# Side-chain changes in a nanobody designed against an AraC-like DNA-binding protein

An aspartate in a loop between helices is the most distinctive residue of this site on a bacterial AraC-like DNA-binding protein, placing a negative charge directly beside a phenylalanine. The binder is a nanobody (VHH) of 117 residues. All structures and effects on binding described here are computed, not measured.

Target sequence: MLKSPYEIDCIHYAREYLTKNIHTPPSLAELAKIAGINEFKLKNGFKELFDTTVFGYLSEVKLTEAKEQLLSGLAIKVISENMGYSSVQHFSTAFSKKFGISPGKVKMN

Starting nanobody: DVQLVESGGGVVQPGGSLRLSCVASGYTLSRASVGWYRQAPGKEREKVAHIIIGDLTSYADSAKGRFTISRDESKNTVYLQMNSLRPEDTAAYYCRAKDYYTGVQYWGQGTLVTVSS

Computed backbone of the complex, before any changes:
């Protein structure tokens, strides 16, 4: 539960930091330290303000950017590696779950 | 005074389409997560789609591939384009805005969507 303008600012700073570091994201503990707020408040505040979890937000940003890169013509393997997925299969599964269509089918458009 | 007003509901055949609109007055929707929720009789209200900070969109499994949420900042309006409608989509649809800085929530009054042959 966020109690002050300072704590709200910490949550927004955490979000901005994640957006700038999607390829090498910090752990939850590291992010809390960077933002100047404890893990409990970070987790709950992030959900309270943004309607998503810290990790959920990161995943949404990665997959949204991945779709733009597919549409611009980048290879699926390159995108998967750039976004830090352990495999093309793992990337494709996450992508298909979010968008309802496989990366391969998006690229053929 | 903050008001969210939904419109665009109606009766449609299975396979049809509807576009819902949520217009805000007294509040700028770009300051908020904006989502569409629905509630069928006897069921709990459930999230259908939302736009969160950074203009990121997310959909419930039941909506993926059929529904599209979008925002028109010039009209202070959020839309839900619903395609390939099914009888199971029959519900009251509500717009909800949650301010990114205060956490205050605003709800519309709802618009009815009925899908039947």
């Amino acid at each position: 539960m966020l109690k002050s303008p300072y704590e709200i600012d910490c949550i927004h700073y955490a979000r901005e930091y994640l957006t700038k570091n999607i390829h090498t994201p910090p752990s939850l503990a590291e992010l809390a330290k960077i933002a100047g707020i404890n893990e409990f408040k970070l987790k709950n505040g992030f959900k309270e303000l943004f309607d998503t979890t810290v990790f959920g937000y990161l995943s949404e940003v990665k997959l949204t950017e991945a779709k733009e890169q597919l549409l611009s013509g980048l290879a699926i393997k390159v995108i998967s590696e750039n976004m830090g997925y352990s495999s093309v299969q793992h990337f494709s599964t996450a992508f298909s779950k979010k968008f309802g269509i496989s990366p391969g089918k998006v690229k053929m458009n | 005074d903050v008001q969210l007003v939904e419109s665009g509901g109606g009766v449609v055949q299975p396979g049809g389409s509807l576009r819902l609109s949520c217009v805000a007055s007294g509040y700028t929707l770009s300051r908020a997560s904006v989502g569409w929720y629905r509630q069928a009789p006897g069921k709990e209200r459930e999230k259908v789609a939302h736009i969160i900070i950074g203009d990121l969109t997310s959909y419930a499994d039941s909506a993926k591939g059929r529904f599209t949420i979008s925002r028109d900042e010039s009209k202070n309006t959020v839309y839900l384009q619903m395609n390939s409608l099914r009888p199971e989509d029959t519900a009251a649809y509500y717009c909800r805005a949650k301010d990114y800085y205060t956490g205050v929530q605003y709800w519309g009054q709802g618009t009815l969507v009925t899908v039947s042959s």

Numbering runs sequentially along each chain and follows no antibody scheme. In the starting model, the nanobody's CDR3 loop meets that aspartate, D51, along with target H12, E48 and F50. CDR2 lies against target R15, F50, T52, K98 and the helical stretch from Y57 to T64, while framework K64 reaches target K97. Each round alters the incumbent, the best nanobody so far.

## 1. L56→M

L56, in CDR2, rests against target Y57, E60, V61 and T64. Replacing it with methionine is predicted to be deleterious, and the starting design remains the incumbent. M56 loses T64 but keeps the other partners, suggesting that a flexible, unbranched chain covers this helical surface less well.

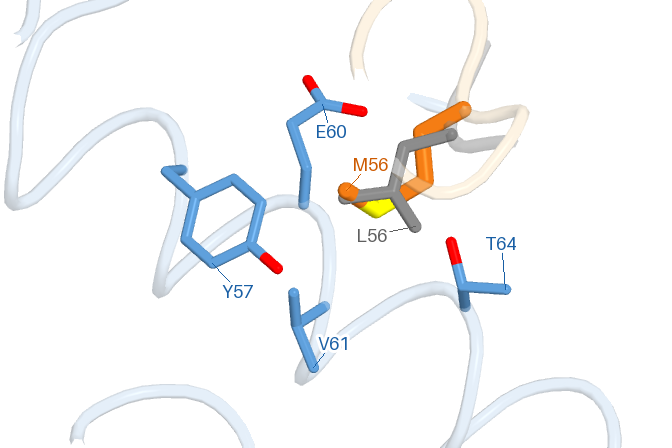
L56→M beside target Y57, E60, V61 and T64, with the old side chain gray, the new one orange and target residues blue. Dashes in these pictures mark polar contacts in a single prediction; only those that persist from model to model count as bonds in the text.

## 2. L56→N/K98→Q

The same leucine becomes asparagine, while glutamine replaces CDR3 K98, which hydrogen-bonds to the backbone of target E48 and forms a salt bridge with D51. By the model, this variant is far less likely to bind. No reliable binding arrangement emerges. Lost hydrophobic surface, lost positive charge or both could be responsible.

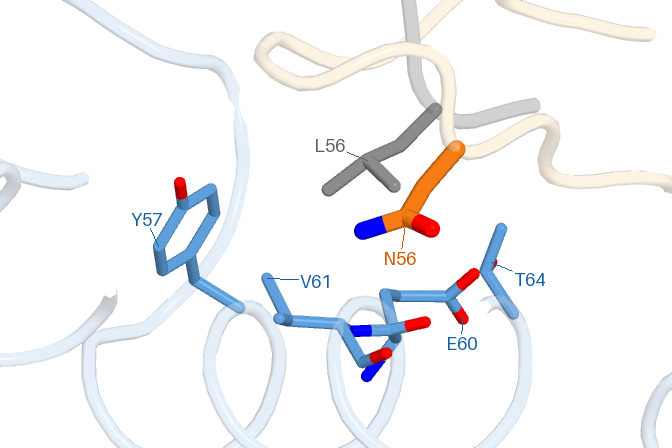
L56→N laid onto the earlier design's pose, with target Y57, E60, V61 and T64.

## 3. Y101→P

Proline replaces Y101, a CDR3 residue lying against target H12. The change is predicted to be strongly deleterious, and the nanobody's position becomes uncertain. Proline removes the aromatic ring and restricts the backbone, so it may disturb both the contact and the loop.

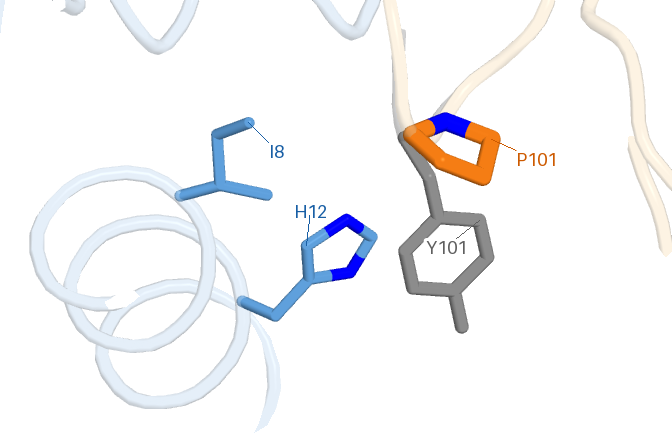
Y101→P superimposed on the earlier design's pose, near target I8 and H12.

## 4. I53→L

In CDR2, I53 contacts target R15 and F50. Its isomer leucine makes binding much less likely in the model, which cannot place the variant with confidence. Since size and hydrophobicity hardly differ, the position of the side-chain branch probably matters.

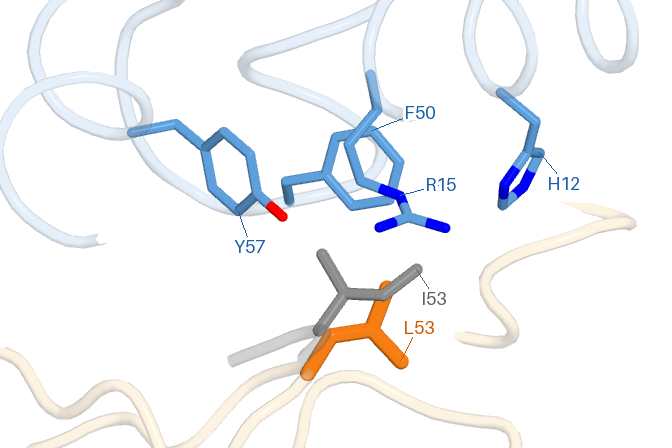
I53→L among target H12, R15, F50 and Y57.

## 5. D99→V

D99 of CDR3 only grazes target L49. Valine here is predicted to be highly deleterious and leaves the complex ill-defined. So slight a contact does not explain the result; the aspartate may instead support the shape of its own loop.

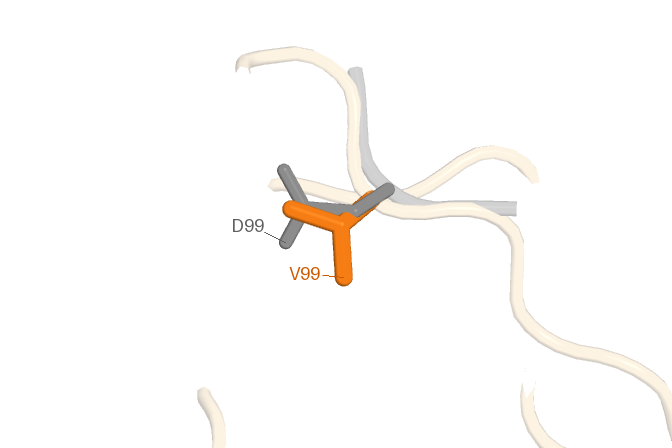
D99→V, with no target residue close enough to be drawn.

## 6. I52→Q

Glutamine replaces I52, which sits against target T52 from CDR2. The computed prospect of binding falls sharply, and no dependable pose is found. A longer, polar side chain may be a poor substitute for isoleucine's compact hydrocarbon surface.

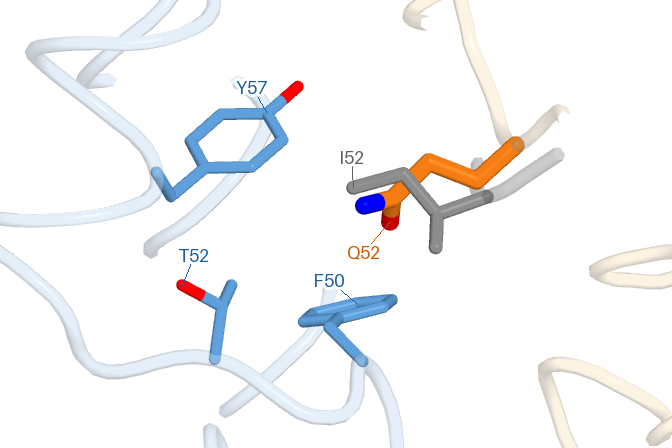
I52→Q near target F50, T52 and Y57.

## 7. Y100→W

Y100, in CDR3, lies on target F50 and hydrogen-bonds through its backbone to target H12. Tryptophan at this position is predicted to be beneficial, and the variant becomes the incumbent. W100 preserves these interactions, and nanobody K98 now also presses against target D51. The larger ring may cover F50 better or settle the loop, while the backbone bond needs no particular side chain.

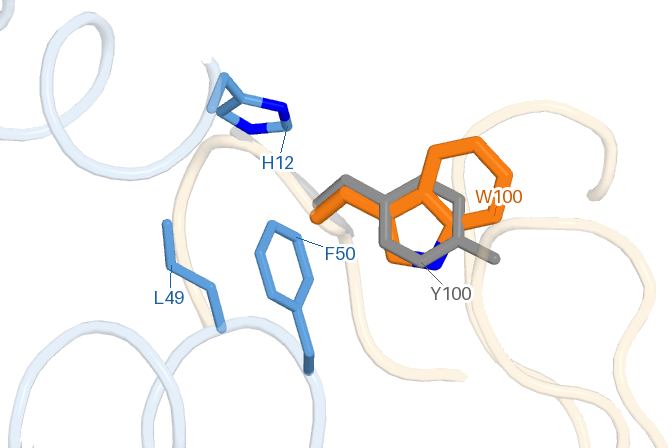
Y100→W with target H12, L49 and F50.

## 8. K98→H

Histidine replaces nanobody K98, which bonds to the target E48 backbone and both touches and pairs its charge with D51. The model rates the variant far less likely to bind than the W100 incumbent and gives it no trustworthy placement. Shorter and mostly uncharged at neutral pH, histidine probably cannot sustain the salt bridge.

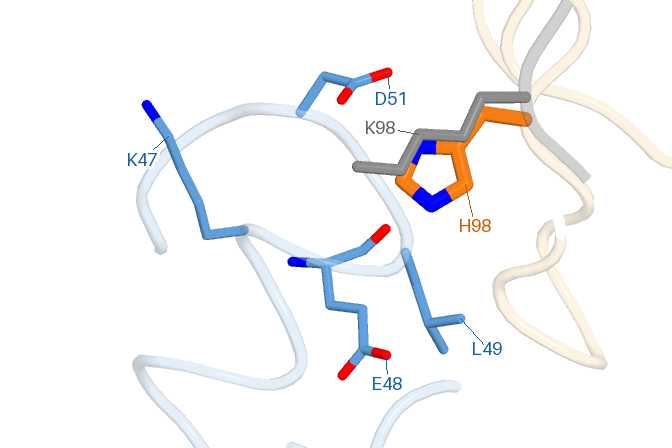
K98→H beside target K47, E48, L49 and D51.

## 9. L56→I/T57→Q

Adjacent CDR2 residues change together: L56, which contacts target Y57, E60, V61 and T64, and T57, whose backbone hydrogen-bonds to target K98. The pair is predicted to be beneficial and joins W100 in the incumbent.

Q57 keeps the backbone bond, and I56 retains E60, V61 and T64 while releasing target Y57. That tyrosine now meets nanobody I52 and I53 and gains a hydrogen bond with the I53 backbone. This rearrangement plausibly seats CDR2 better, although neither change can be credited separately.

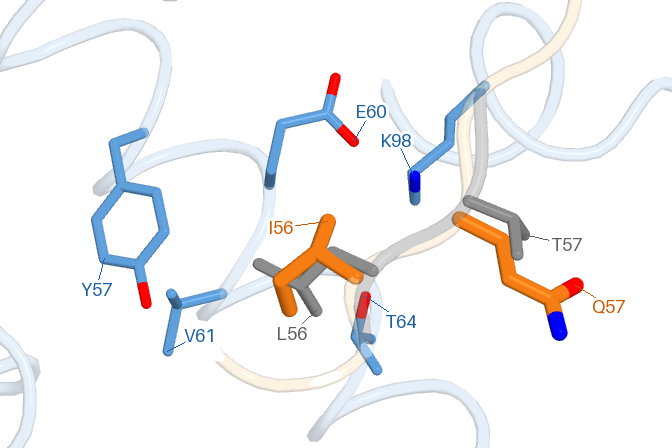
L56→I/T57→Q with target Y57, E60, V61, T64 and K98.

## 10. R96→N

R96 of CDR3 forms a salt bridge with target D51. Asparagine in its place is predicted to be strongly deleterious and is not retained. N96 makes no consistent target contact, and the nanobody shifts: I52 moves from target Y57 to D51, I53 loses its hydrogen bond to Y57, and I56 leaves V61. The arginine's charge and reach appear to help position even CDR2.

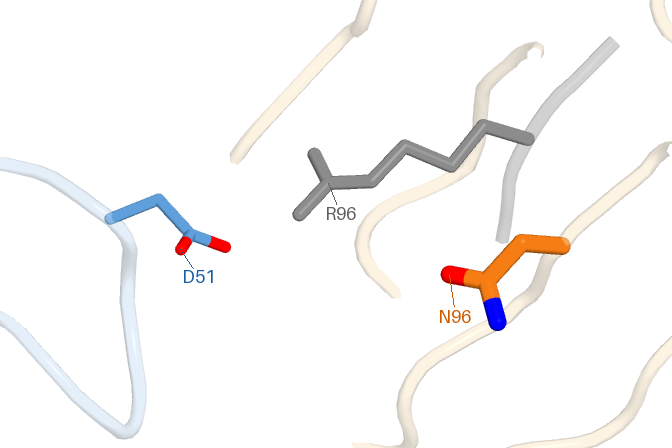
R96→N next to target D51.

## 11. G54→F/Y101→H

Phenylalanine replaces CDR2 G54, which brushes target R15 and Y57, and histidine replaces Y101 against target H12. Binding is much less likely by the model, with no well-defined complex. Crowding at position 54 and a smaller, more polar ring at 101 are both possible causes.

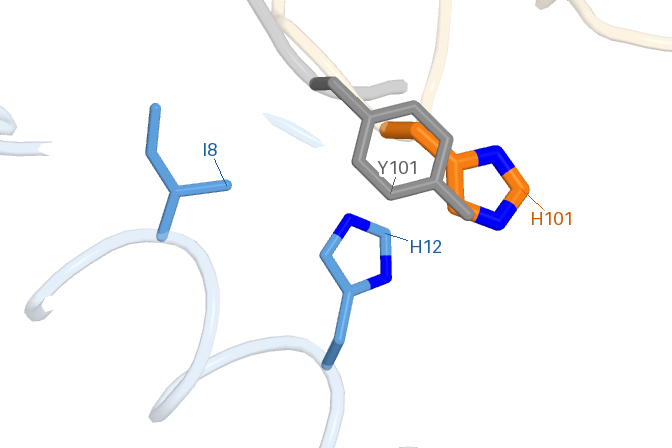
Y101→H near target I8 and H12.

## 12. I52→D/G103→P

I52, now against target Y57, becomes aspartate, while CDR3 G103, in marginal contact with target E48 and L49, becomes proline. The combination is predicted to be severely deleterious, and its docking is uncertain. It may bury a charge, strain the CDR3 backbone or do both.

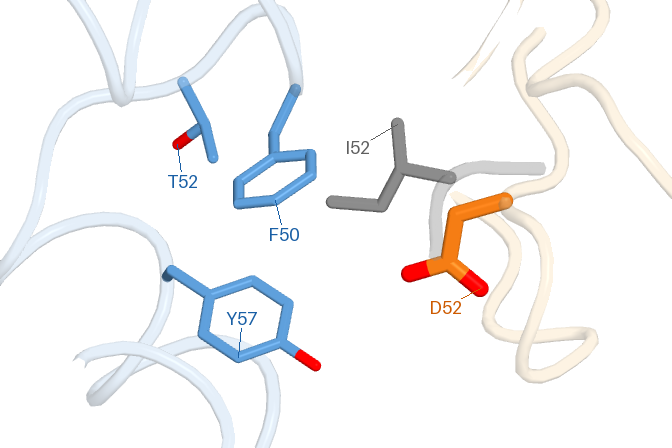
I52→D overlaid on the earlier design's pose, with target F50, T52 and Y57.

## 13. G54→V

Here G54 changes alone, placing valine at the edge of target R15 and Y57. The modelled variant is far less likely to bind and has no convincing orientation. As may also apply to phenylalanine in round 11, there could be too little room for a side chain, or the turn could need glycine's backbone freedom.

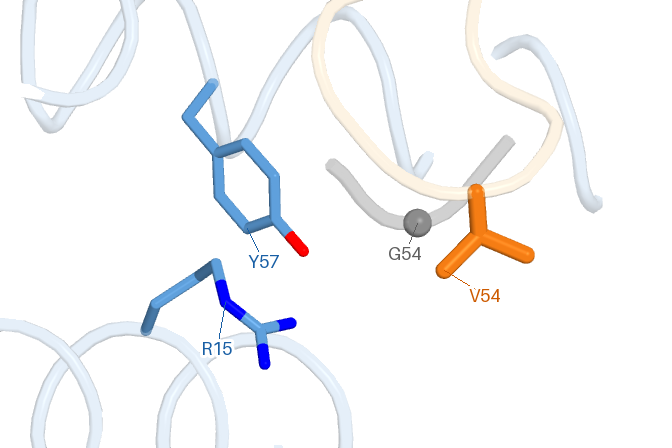
G54→V beside target R15 and Y57.

## 14. I52→F/S58→N

Phenylalanine replaces I52 against target Y57, and asparagine replaces CDR2 S58, which lightly touches target E60 and K98. A large deleterious effect is predicted, and the new contacts cannot be assigned reliably. Both side chains grow, so either might crowd the interface.

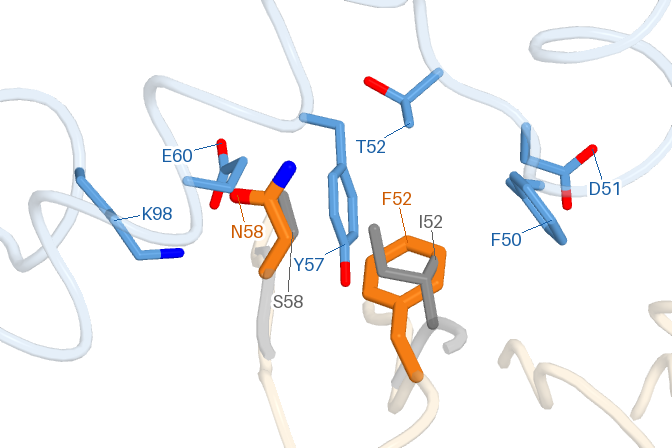
I52→F/S58→N laid onto the earlier design's pose, with target F50, D51, T52, Y57, E60 and K98.

## 15. S58→Q/Y101→P

S58, on the fringe of target E60 and K98, becomes glutamine, and proline again replaces Y101 at target H12. By the model, binding becomes far less likely, and the pose is unresolved. Y101→P alone has a similar effect in round 3, so this result says little about glutamine.

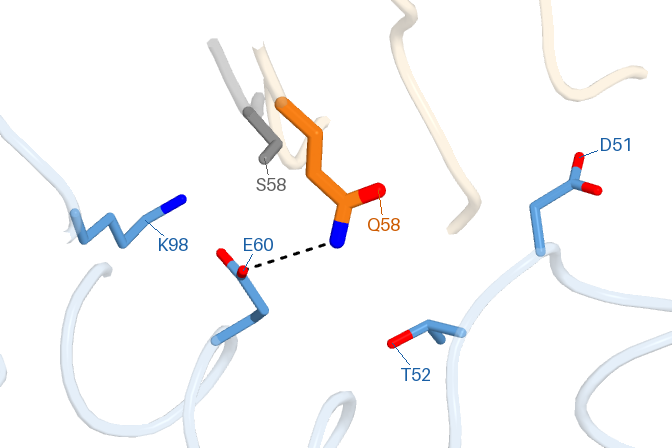
S58→Q near target D51, T52, E60 and K98.

## 16. K98→H

The change from round 8 recurs, now alongside I56 and Q57, replacing the lysine that engages the target E48 backbone and D51. It is again predicted to be strongly deleterious. This time the contacts can be read: H98 keeps the bond to E48 but loses the salt bridge, and nanobody I53 loses its hydrogen bond to target Y57. This supports the inference that lysine's charge is central to its role.

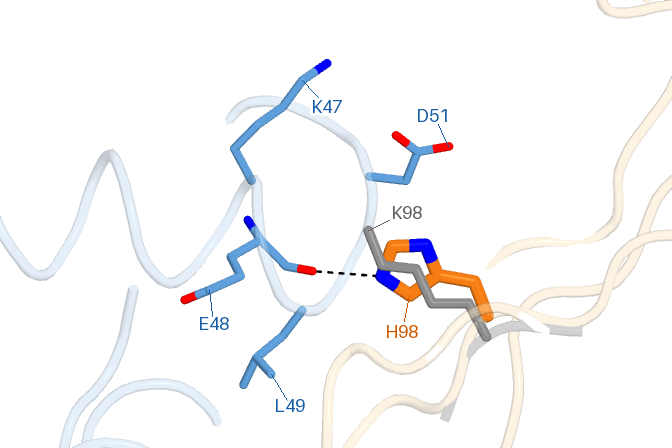
K98→H with target K47, E48, L49 and D51.

## 17. I52→V

Valine shortens I52, which contacts target Y57, by one carbon. The variant is much less likely to bind in the model and cannot be positioned reliably. Together with the other replacements here, this suggests that hydrophobicity is insufficient and that isoleucine's exact size and shape matter.

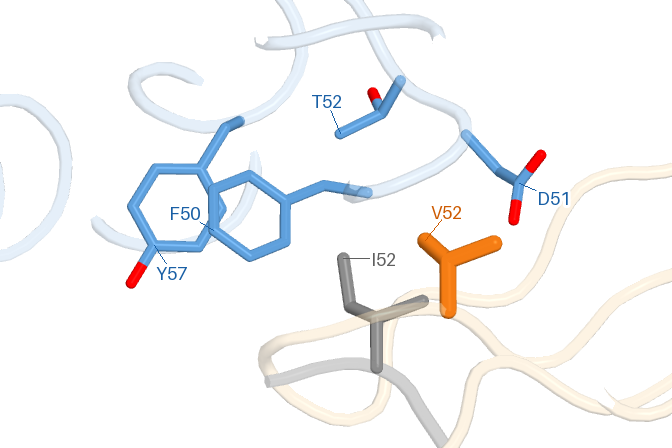
I52→V among target F50, D51, T52 and Y57.

## 18. R96→K/Y101→F

Lysine replaces R96, a salt-bridge partner of target D51, and phenylalanine replaces Y101 against target H12. These conservative changes are together predicted to be highly deleterious, yielding no credible pose. Charge and aromaticity survive, so arginine's geometry or tyrosine's hydroxyl may be needed, but the round cannot distinguish them.

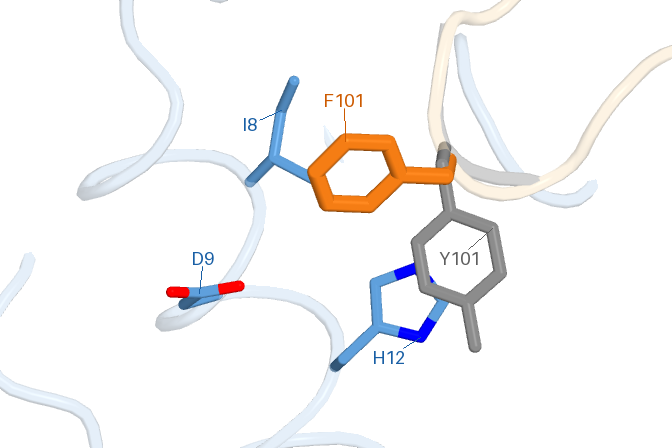
Y101→F superimposed on the earlier design's pose, near target I8, D9 and H12.

## 19. G103→H

Histidine replaces G103, which skims target E48 and L49. Modelled binding is far less likely, and the interface is left undetermined. The slight original contacts offer little explanation, though histidine, like proline, may not fit a backbone shape available to glycine.

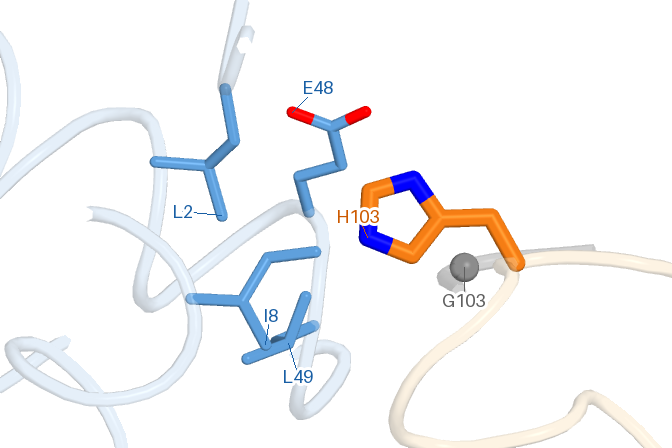
G103→H with target L2, I8, E48 and L49.

## The resulting design and the preferences of the site

The best design is the incumbent from round 9, carrying L56→I/T57→Q/Y100→W. By the model it is far more likely to bind than the starting nanobody, although confidence in its predicted interface is moderate.

Final nanobody: DVQLVESGGGVVQPGGSLRLSCVASGYTLSRASVGWYRQAPGKEREKVAHIIIGDIQSYADSAKGRFTISRDESKNTVYLQMNSLRPEDTAAYYCRAKDWYTGVQYWGQGTLVTVSS

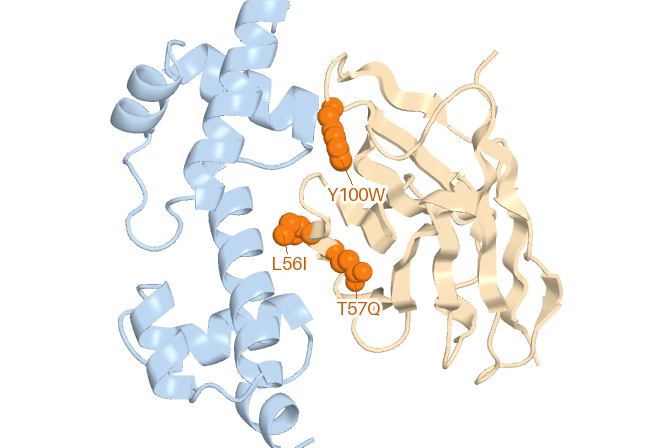
The whole final complex, with the target pale blue, the nanobody pale orange and side chains that differ from the start as orange spheres.

The predictions favor long, positively charged side chains facing target D51, namely arginine at nanobody position 96 and lysine at 98. Nearby they favor aromatic rings, with tryptophan at 100 against target F50 and tyrosine retained at 101 against target H12.

In CDR2 they favor branched hydrophobic side chains of closely matched shape: isoleucines at 52 and 53 around target Y57, and another at 56 on target E60, V61 and T64. The support for I56 comes only in combination with Q57, whose backbone bonds to target K98. Framework K64 bonds to the target K97 backbone, but its preferences are untested.

The predictions argue against removing the positive charges facing D51, reshaping nanobody I52 or I53 even subtly, and placing proline at 101. They also favor leaving nanobody G54, D99 and G103 alone, since these residues make little contact with the target but may shape the loops that do.